Substitutions in a minibinder against an Allomuricauda HPt domain-containing protein

The target is an HPt domain-containing protein from Allomuricauda.

Target sequence: MATKITIQQFESQLKNAEQPFDIKNLLTECMGQVALLEELIRLFKQNVLEFIGNLKVHLTNEDMKGLAFACHKMKSGIKMMKAHGLLQIVEQIDLESKTGKDLKHLNFLYNHFIDEYSRLEKQIDRECDEMKNQ

Starting binder sequence: YAEQIEGMSLDEAKAFLIEKAKEMLDQFDDIWGSGNSSKQFDALLDMLELRRDMLAAGVSEAEIIRALSRILKKLQ

All structures and outcomes here are computational predictions, and none comes from an assay.

The first variant makes R51N/L75M in the starting binder, which is the initial reference. Binder Arg51 hydrogen bonds to the backbone of target Thr28 and Glu29 and lies against Glu29 and Met31, while binder Leu75 touches target Leu36. The pair is predicted to weaken binding. Met75 keeps Leu36 and adds target Glu39, but Asn51 only grazes Met31. Asparagine is probably too short to reach the target backbone.

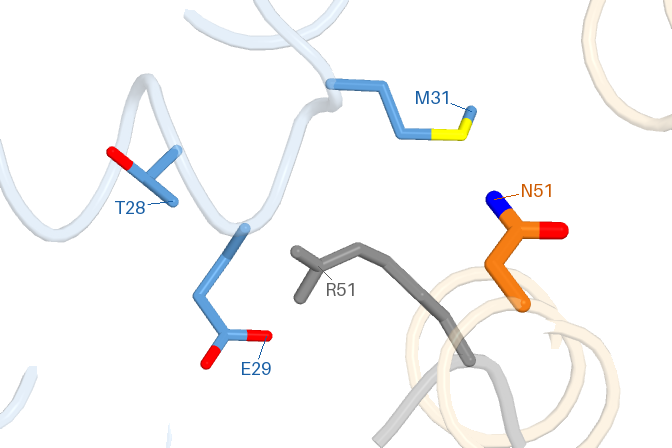
R51N beside target Thr28, Glu29 and Met31, with the old side chain gray, the new one orange and target residues blue. Dashes in these pictures mark polar contacts in a single prediction; the description keeps to bonds found in a majority of the models.

Next is S37I/E49I, both in the binder's second helix. Ser37 hydrogen bonds to target Glu50 and, through its backbone, to Asn47, while Glu49 brushes target Met80. The predicted effect is strongly negative. Ile37 rests on target Leu43 and Gln46 with neither hydrogen bond, and Ile49 remains a marginal contact. Losing those bonds may be the cost, though the two substitutions cannot be separated.

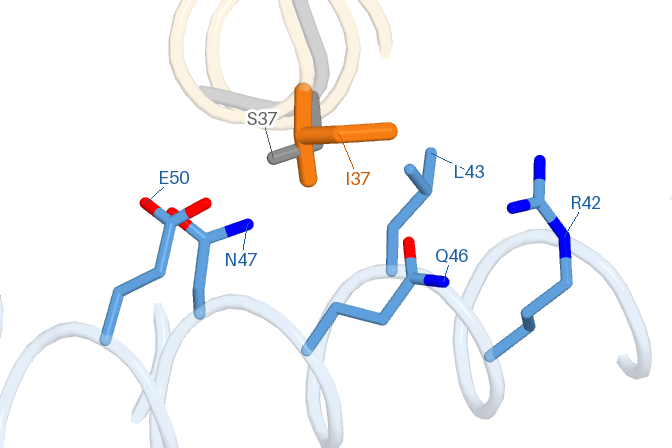
S37I with target Leu43, Gln46, Asn47 and Glu50.

W32R/S38L replaces the first helix's Trp32, which covers target Glu39 and Leu43, and Ser38, which lightly touches target Asn47 and Lys73. This is predicted to destabilize the complex greatly. Leu38 meets target Asn47 and Glu50, but Arg32 finds no lasting partner, despite the acidic Glu39. Plausibly the broad ring shields Leu43 in a way a flexible, charged chain cannot.

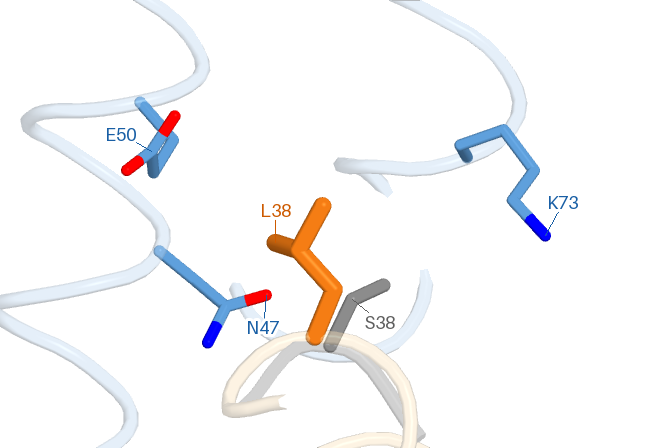
S38L with target Asn47, Glu50 and Lys73.

A56E/A57T alters the far end of the second helix, where Ala56 sits against target Phe10 and Leu14 and Ala57 just reaches Phe10. The variant is predicted to be harmful. Neither new residue holds a contact, and binder Ala2 and Ile5 also lose Phe10. This hydrophobic patch probably suits a small nonpolar residue better than a carboxylate.

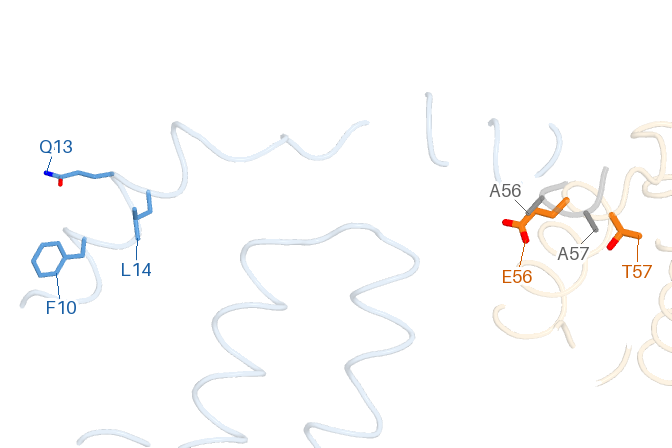
A56E/A57T with target Phe10, Gln13 and Leu14.

W32Y/F41Y exchanges two binder aromatics. Trp32 lies on target Glu39 and Leu43, and Phe41, in the second helix, nestles among target Leu40, Leu43, Phe44, Asn47 and Gly77. Binding is predicted to weaken. Tyr32 hydrogen bonds to Glu39 but leaves Leu43, while Tyr41 keeps its neighbors and bonds to the Gly77 backbone. The new hydrogen bonds may not repay the lost packing or the cost of taking a hydroxyl out of water.

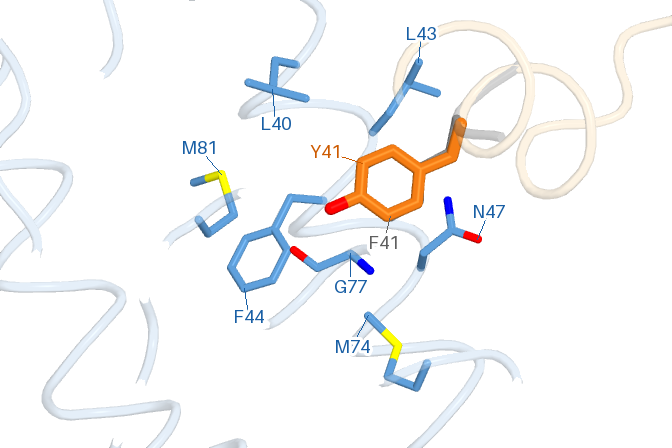
F41Y among target Leu40, Leu43, Phe44, Asn47 and Gly77.

S38Q/R51Y changes binder Ser38, on the fringe of target Asn47 and Lys73, and Arg51, which bonds to the backbone of target Thr28 and Glu29. It is predicted to weaken binding severely. Gln38 gains a hydrogen bond to Lys73, and Tyr51 still leans on target Glu29 and Met31, but the backbone bonds are gone. Asn51 loses them too, which suggests that bulk alone cannot replace arginine's hydrogen bond donors.

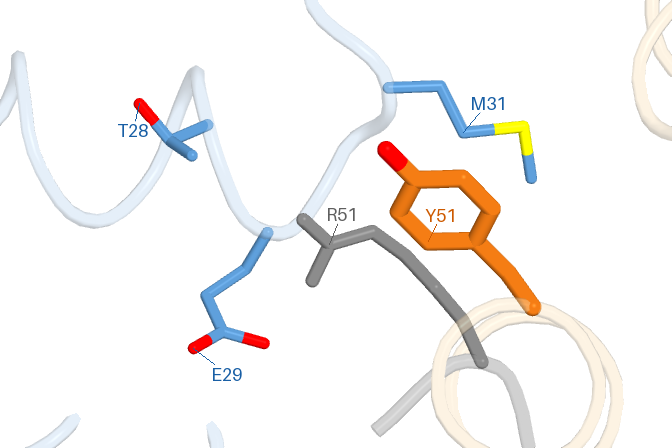
R51Y with target Thr28, Glu29 and Met31.

F41W, on its own, enlarges the binder ring held by target Leu40, Leu43, Phe44, Asn47 and Gly77. The predicted effect is negative. Trp41 touches the same residues, but binder Ser37 loses its bond to Asn47, and binder Leu44 comes off target Glu39 and Leu43. The larger ring seems to fit only at its neighbors' expense.

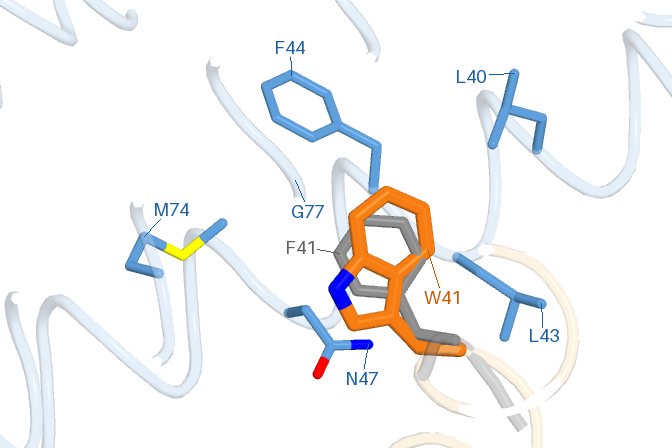
F41W among target Leu40, Leu43, Phe44, Asn47 and Gly77.

Q4E/K39L changes Gln4 in the binder's N-terminal loop and Lys39 in its second helix, neither of which consistently touches the target. The pair is predicted to stabilize the complex and becomes the reference. Glu4 and Leu39 make no stable contact either, so the contacts do not explain the gain. A more negative net charge or a steadier helix might contribute, but neither substitution can be credited alone.

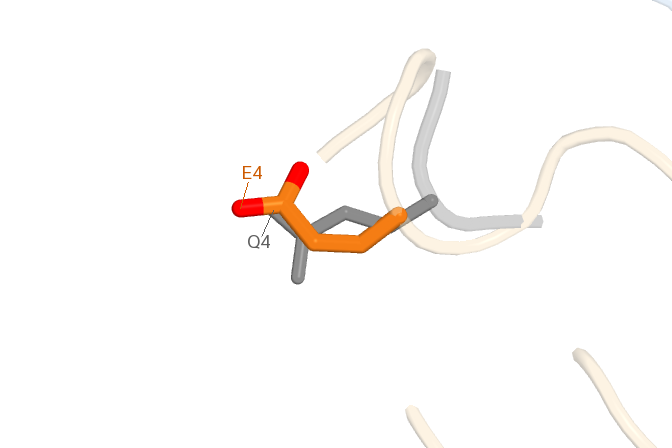
Q4E, with no target residue near enough to draw.

On that background, L44F replaces a second-helix leucine that spans target Leu36, Glu39, Leu40 and Leu43. It is predicted to be very harmful. Phe44 keeps those partners, yet binder Phe41 loses Leu40 and binder Met47 loses Leu36, and new contacts elsewhere do not compensate. A rigid ring probably crowds a surface that leucine already fills.

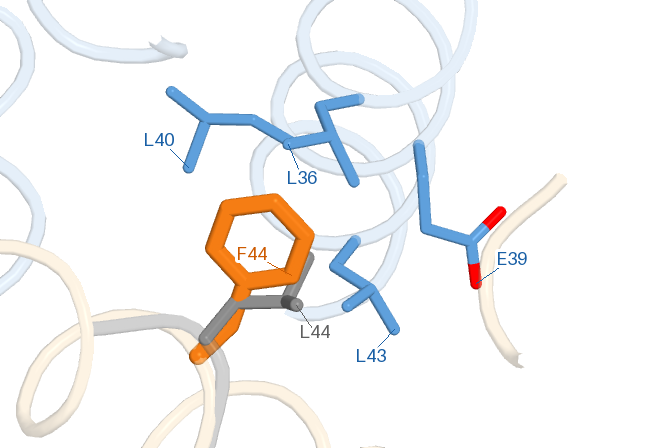
L44F against target Leu36, Glu39, Leu40 and Leu43.

S38T adds a methyl group to binder Ser38, which in this reference skims target Asn47, Glu50 and Lys73. The substitution is predicted to be harmless, with no real gain, and is not kept. Thr38 hydrogen bonds to Glu50, but at the interface rim such a bond may be worth little more than one to water.

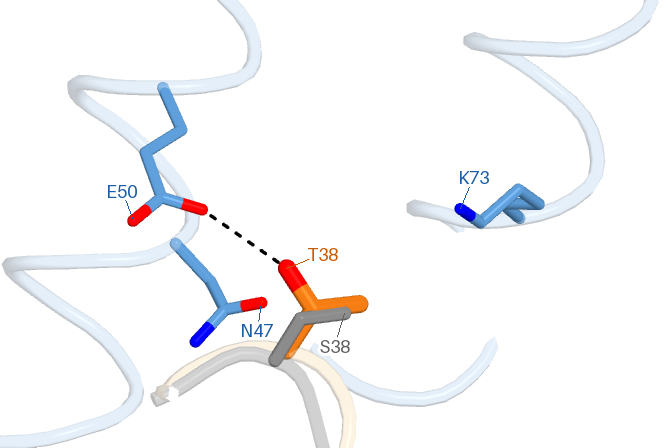
S38T with target Asn47, Glu50 and Lys73.

L45M alters the second-helix leucine lying over target Ser76, Gly77 and Met80. This is predicted to destabilize the complex. Met45 retains Ser76 and Gly77 but loses Met80. Branched leucine likely fills this spot better than the slimmer, more flexible methionine.

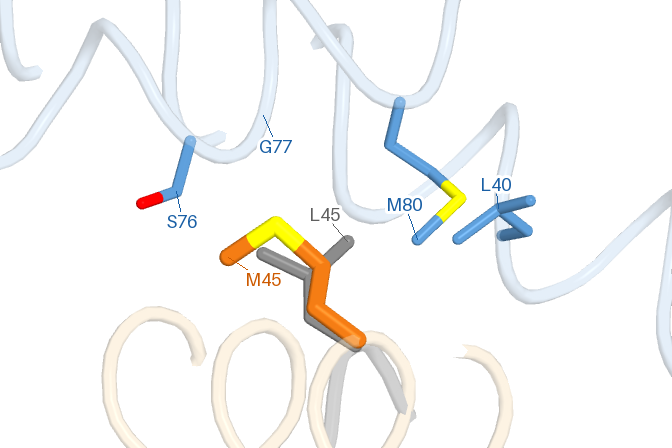
L45M with target Leu40, Ser76, Gly77 and Met80.

F41L/I64Y changes binder Phe41, in its pocket of target Leu40, Leu43, Phe44, Asn47 and Gly77, and the third helix's Ile64, which grazes target Met31. The predicted effect is large and negative. Tyr64 settles onto Met31, but Leu41 reaches only Leu43 and Asn47. An underfilled pocket is the likely cause, and together with the tyrosine and tryptophan variants this points to a close fit for phenylalanine.

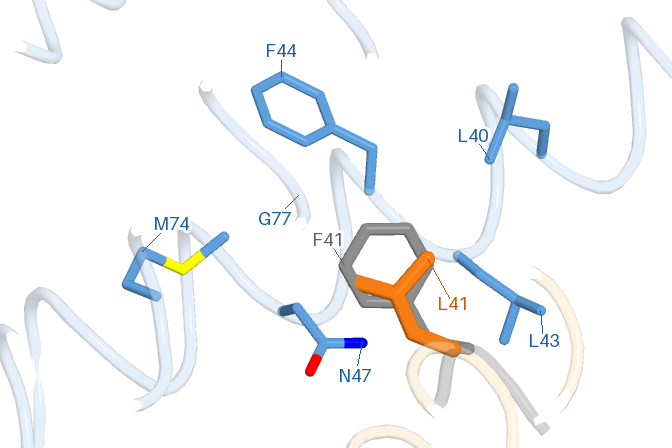
F41L among target Leu40, Leu43, Phe44, Asn47 and Gly77.

L17A trims a residue in the binder's first helix that has no regular target contact. Predicted binding is essentially unchanged, and the reference stays. Ala17 also stays clear of the target. Elsewhere, binder Glu3 and Ile5 lose packing, while binder Trp32 bonds to target Glu39 and binder Ser37 meets target Gln46. These shifts may cancel or simply matter little.

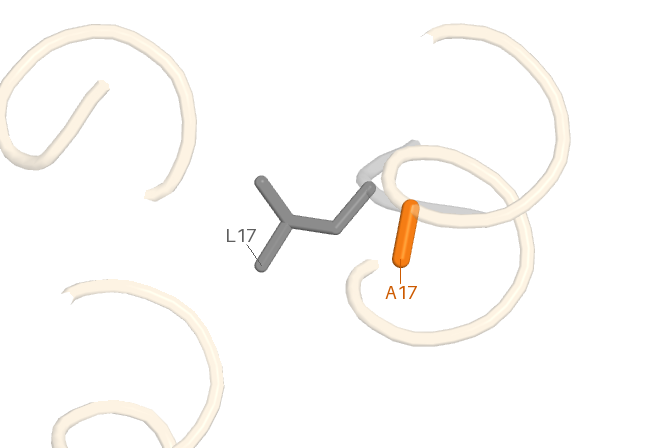
L17A, with the old binder overlaid on the new pose and no target residue near enough to draw.

L68F puts a ring on the third helix, where Leu68 touches target Met31. It is predicted to strengthen binding and joins Q4E/K39L in the reference. Phe68 has the same partner, so the gain may lie in the quality of that contact. Aromatic faces generally pair well with methionine's polarizable sulfur, and the ring may cover more of Met31.

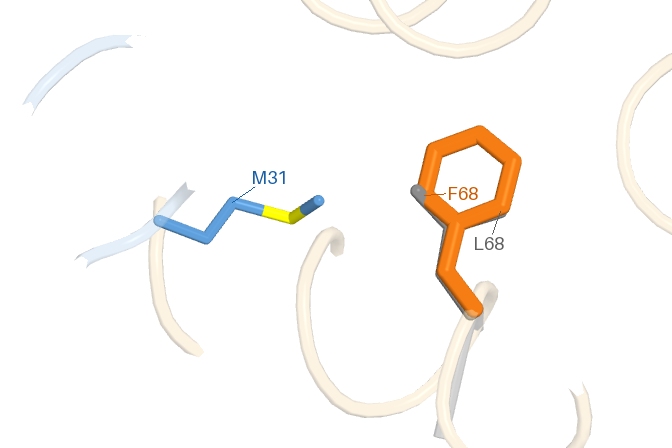
L68F beside target Met31.

S38T/A57N changes binder Ser38, now hydrogen bonded to target Lys73, and Ala57, at the edge of target Phe10. The predicted effect is neutral, and neither substitution is carried forward. Thr38 bonds to target Glu50 instead, and Asn57 has no persistent contact. This looks like an even trade of polar partners, with little at stake at position 57.

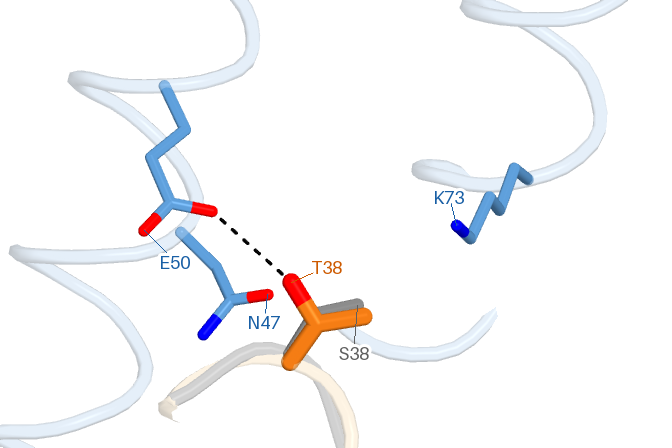
S38T beside target Asn47, Glu50 and Lys73.

E49D/D53A shortens two acidic residues in the second helix, Glu49, which now rests on target Met80, and Asp53, which rests on target Phe10. The pair is predicted to weaken binding. Asp49 scarcely reaches Met80, and Ala53 loses Phe10. Charged side chains also supply packing surface, and the lost reach is a plausible cause.

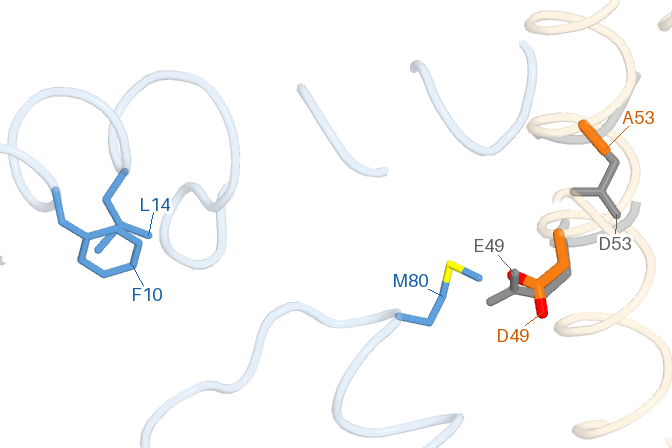
E49D/D53A with target Phe10, Leu14 and Met80.

The best design overall carries Q4E/K39L/L68F. Its interface is modelled with confidence, and it is predicted to bind far better than the starting binder.

Final binder sequence: YAEEIEGMSLDEAKAFLIEKAKEMLDQFDDIWGSGNSSLQFDALLDMLELRRDMLAAGVSEAEIIRAFSRILKKLQ

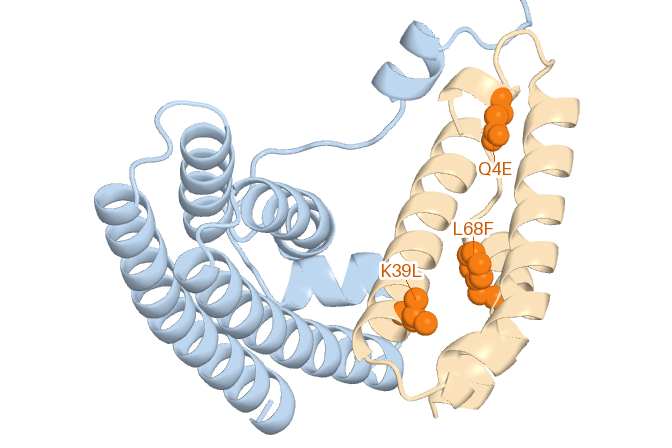
The final complex, with the target pale blue, the binder pale orange and the Q4E/K39L/L68F side chains as orange spheres.

For this target, the predictions favor a closely fitted hydrophobic face on the binder's second helix: phenylalanine at 41 between target Leu40, Phe44 and Gly77, leucine at 44 across target Leu36 and Leu43, and leucine at 45 on target Met80. Binder Met47 and Leu48 extend that face, and binder Gly7 and Met8 pair with the backbone of target Ile5, though none of these is varied. Target Met31 is better served by phenylalanine than leucine at binder position 68.

The evidence from paired substitutions is less certain. In the binder, it favors arginine at 51 to reach the target backbone, tryptophan at 32, serine at 37, alanine at 56, and the original Glu49 and Asp53, along with Glu4 and Leu39 outside the contact surface. The predictions argue against resizing the central hydrophobic residues, placing a charge at 56, or giving up packing for an extra hydrogen bond at the rim.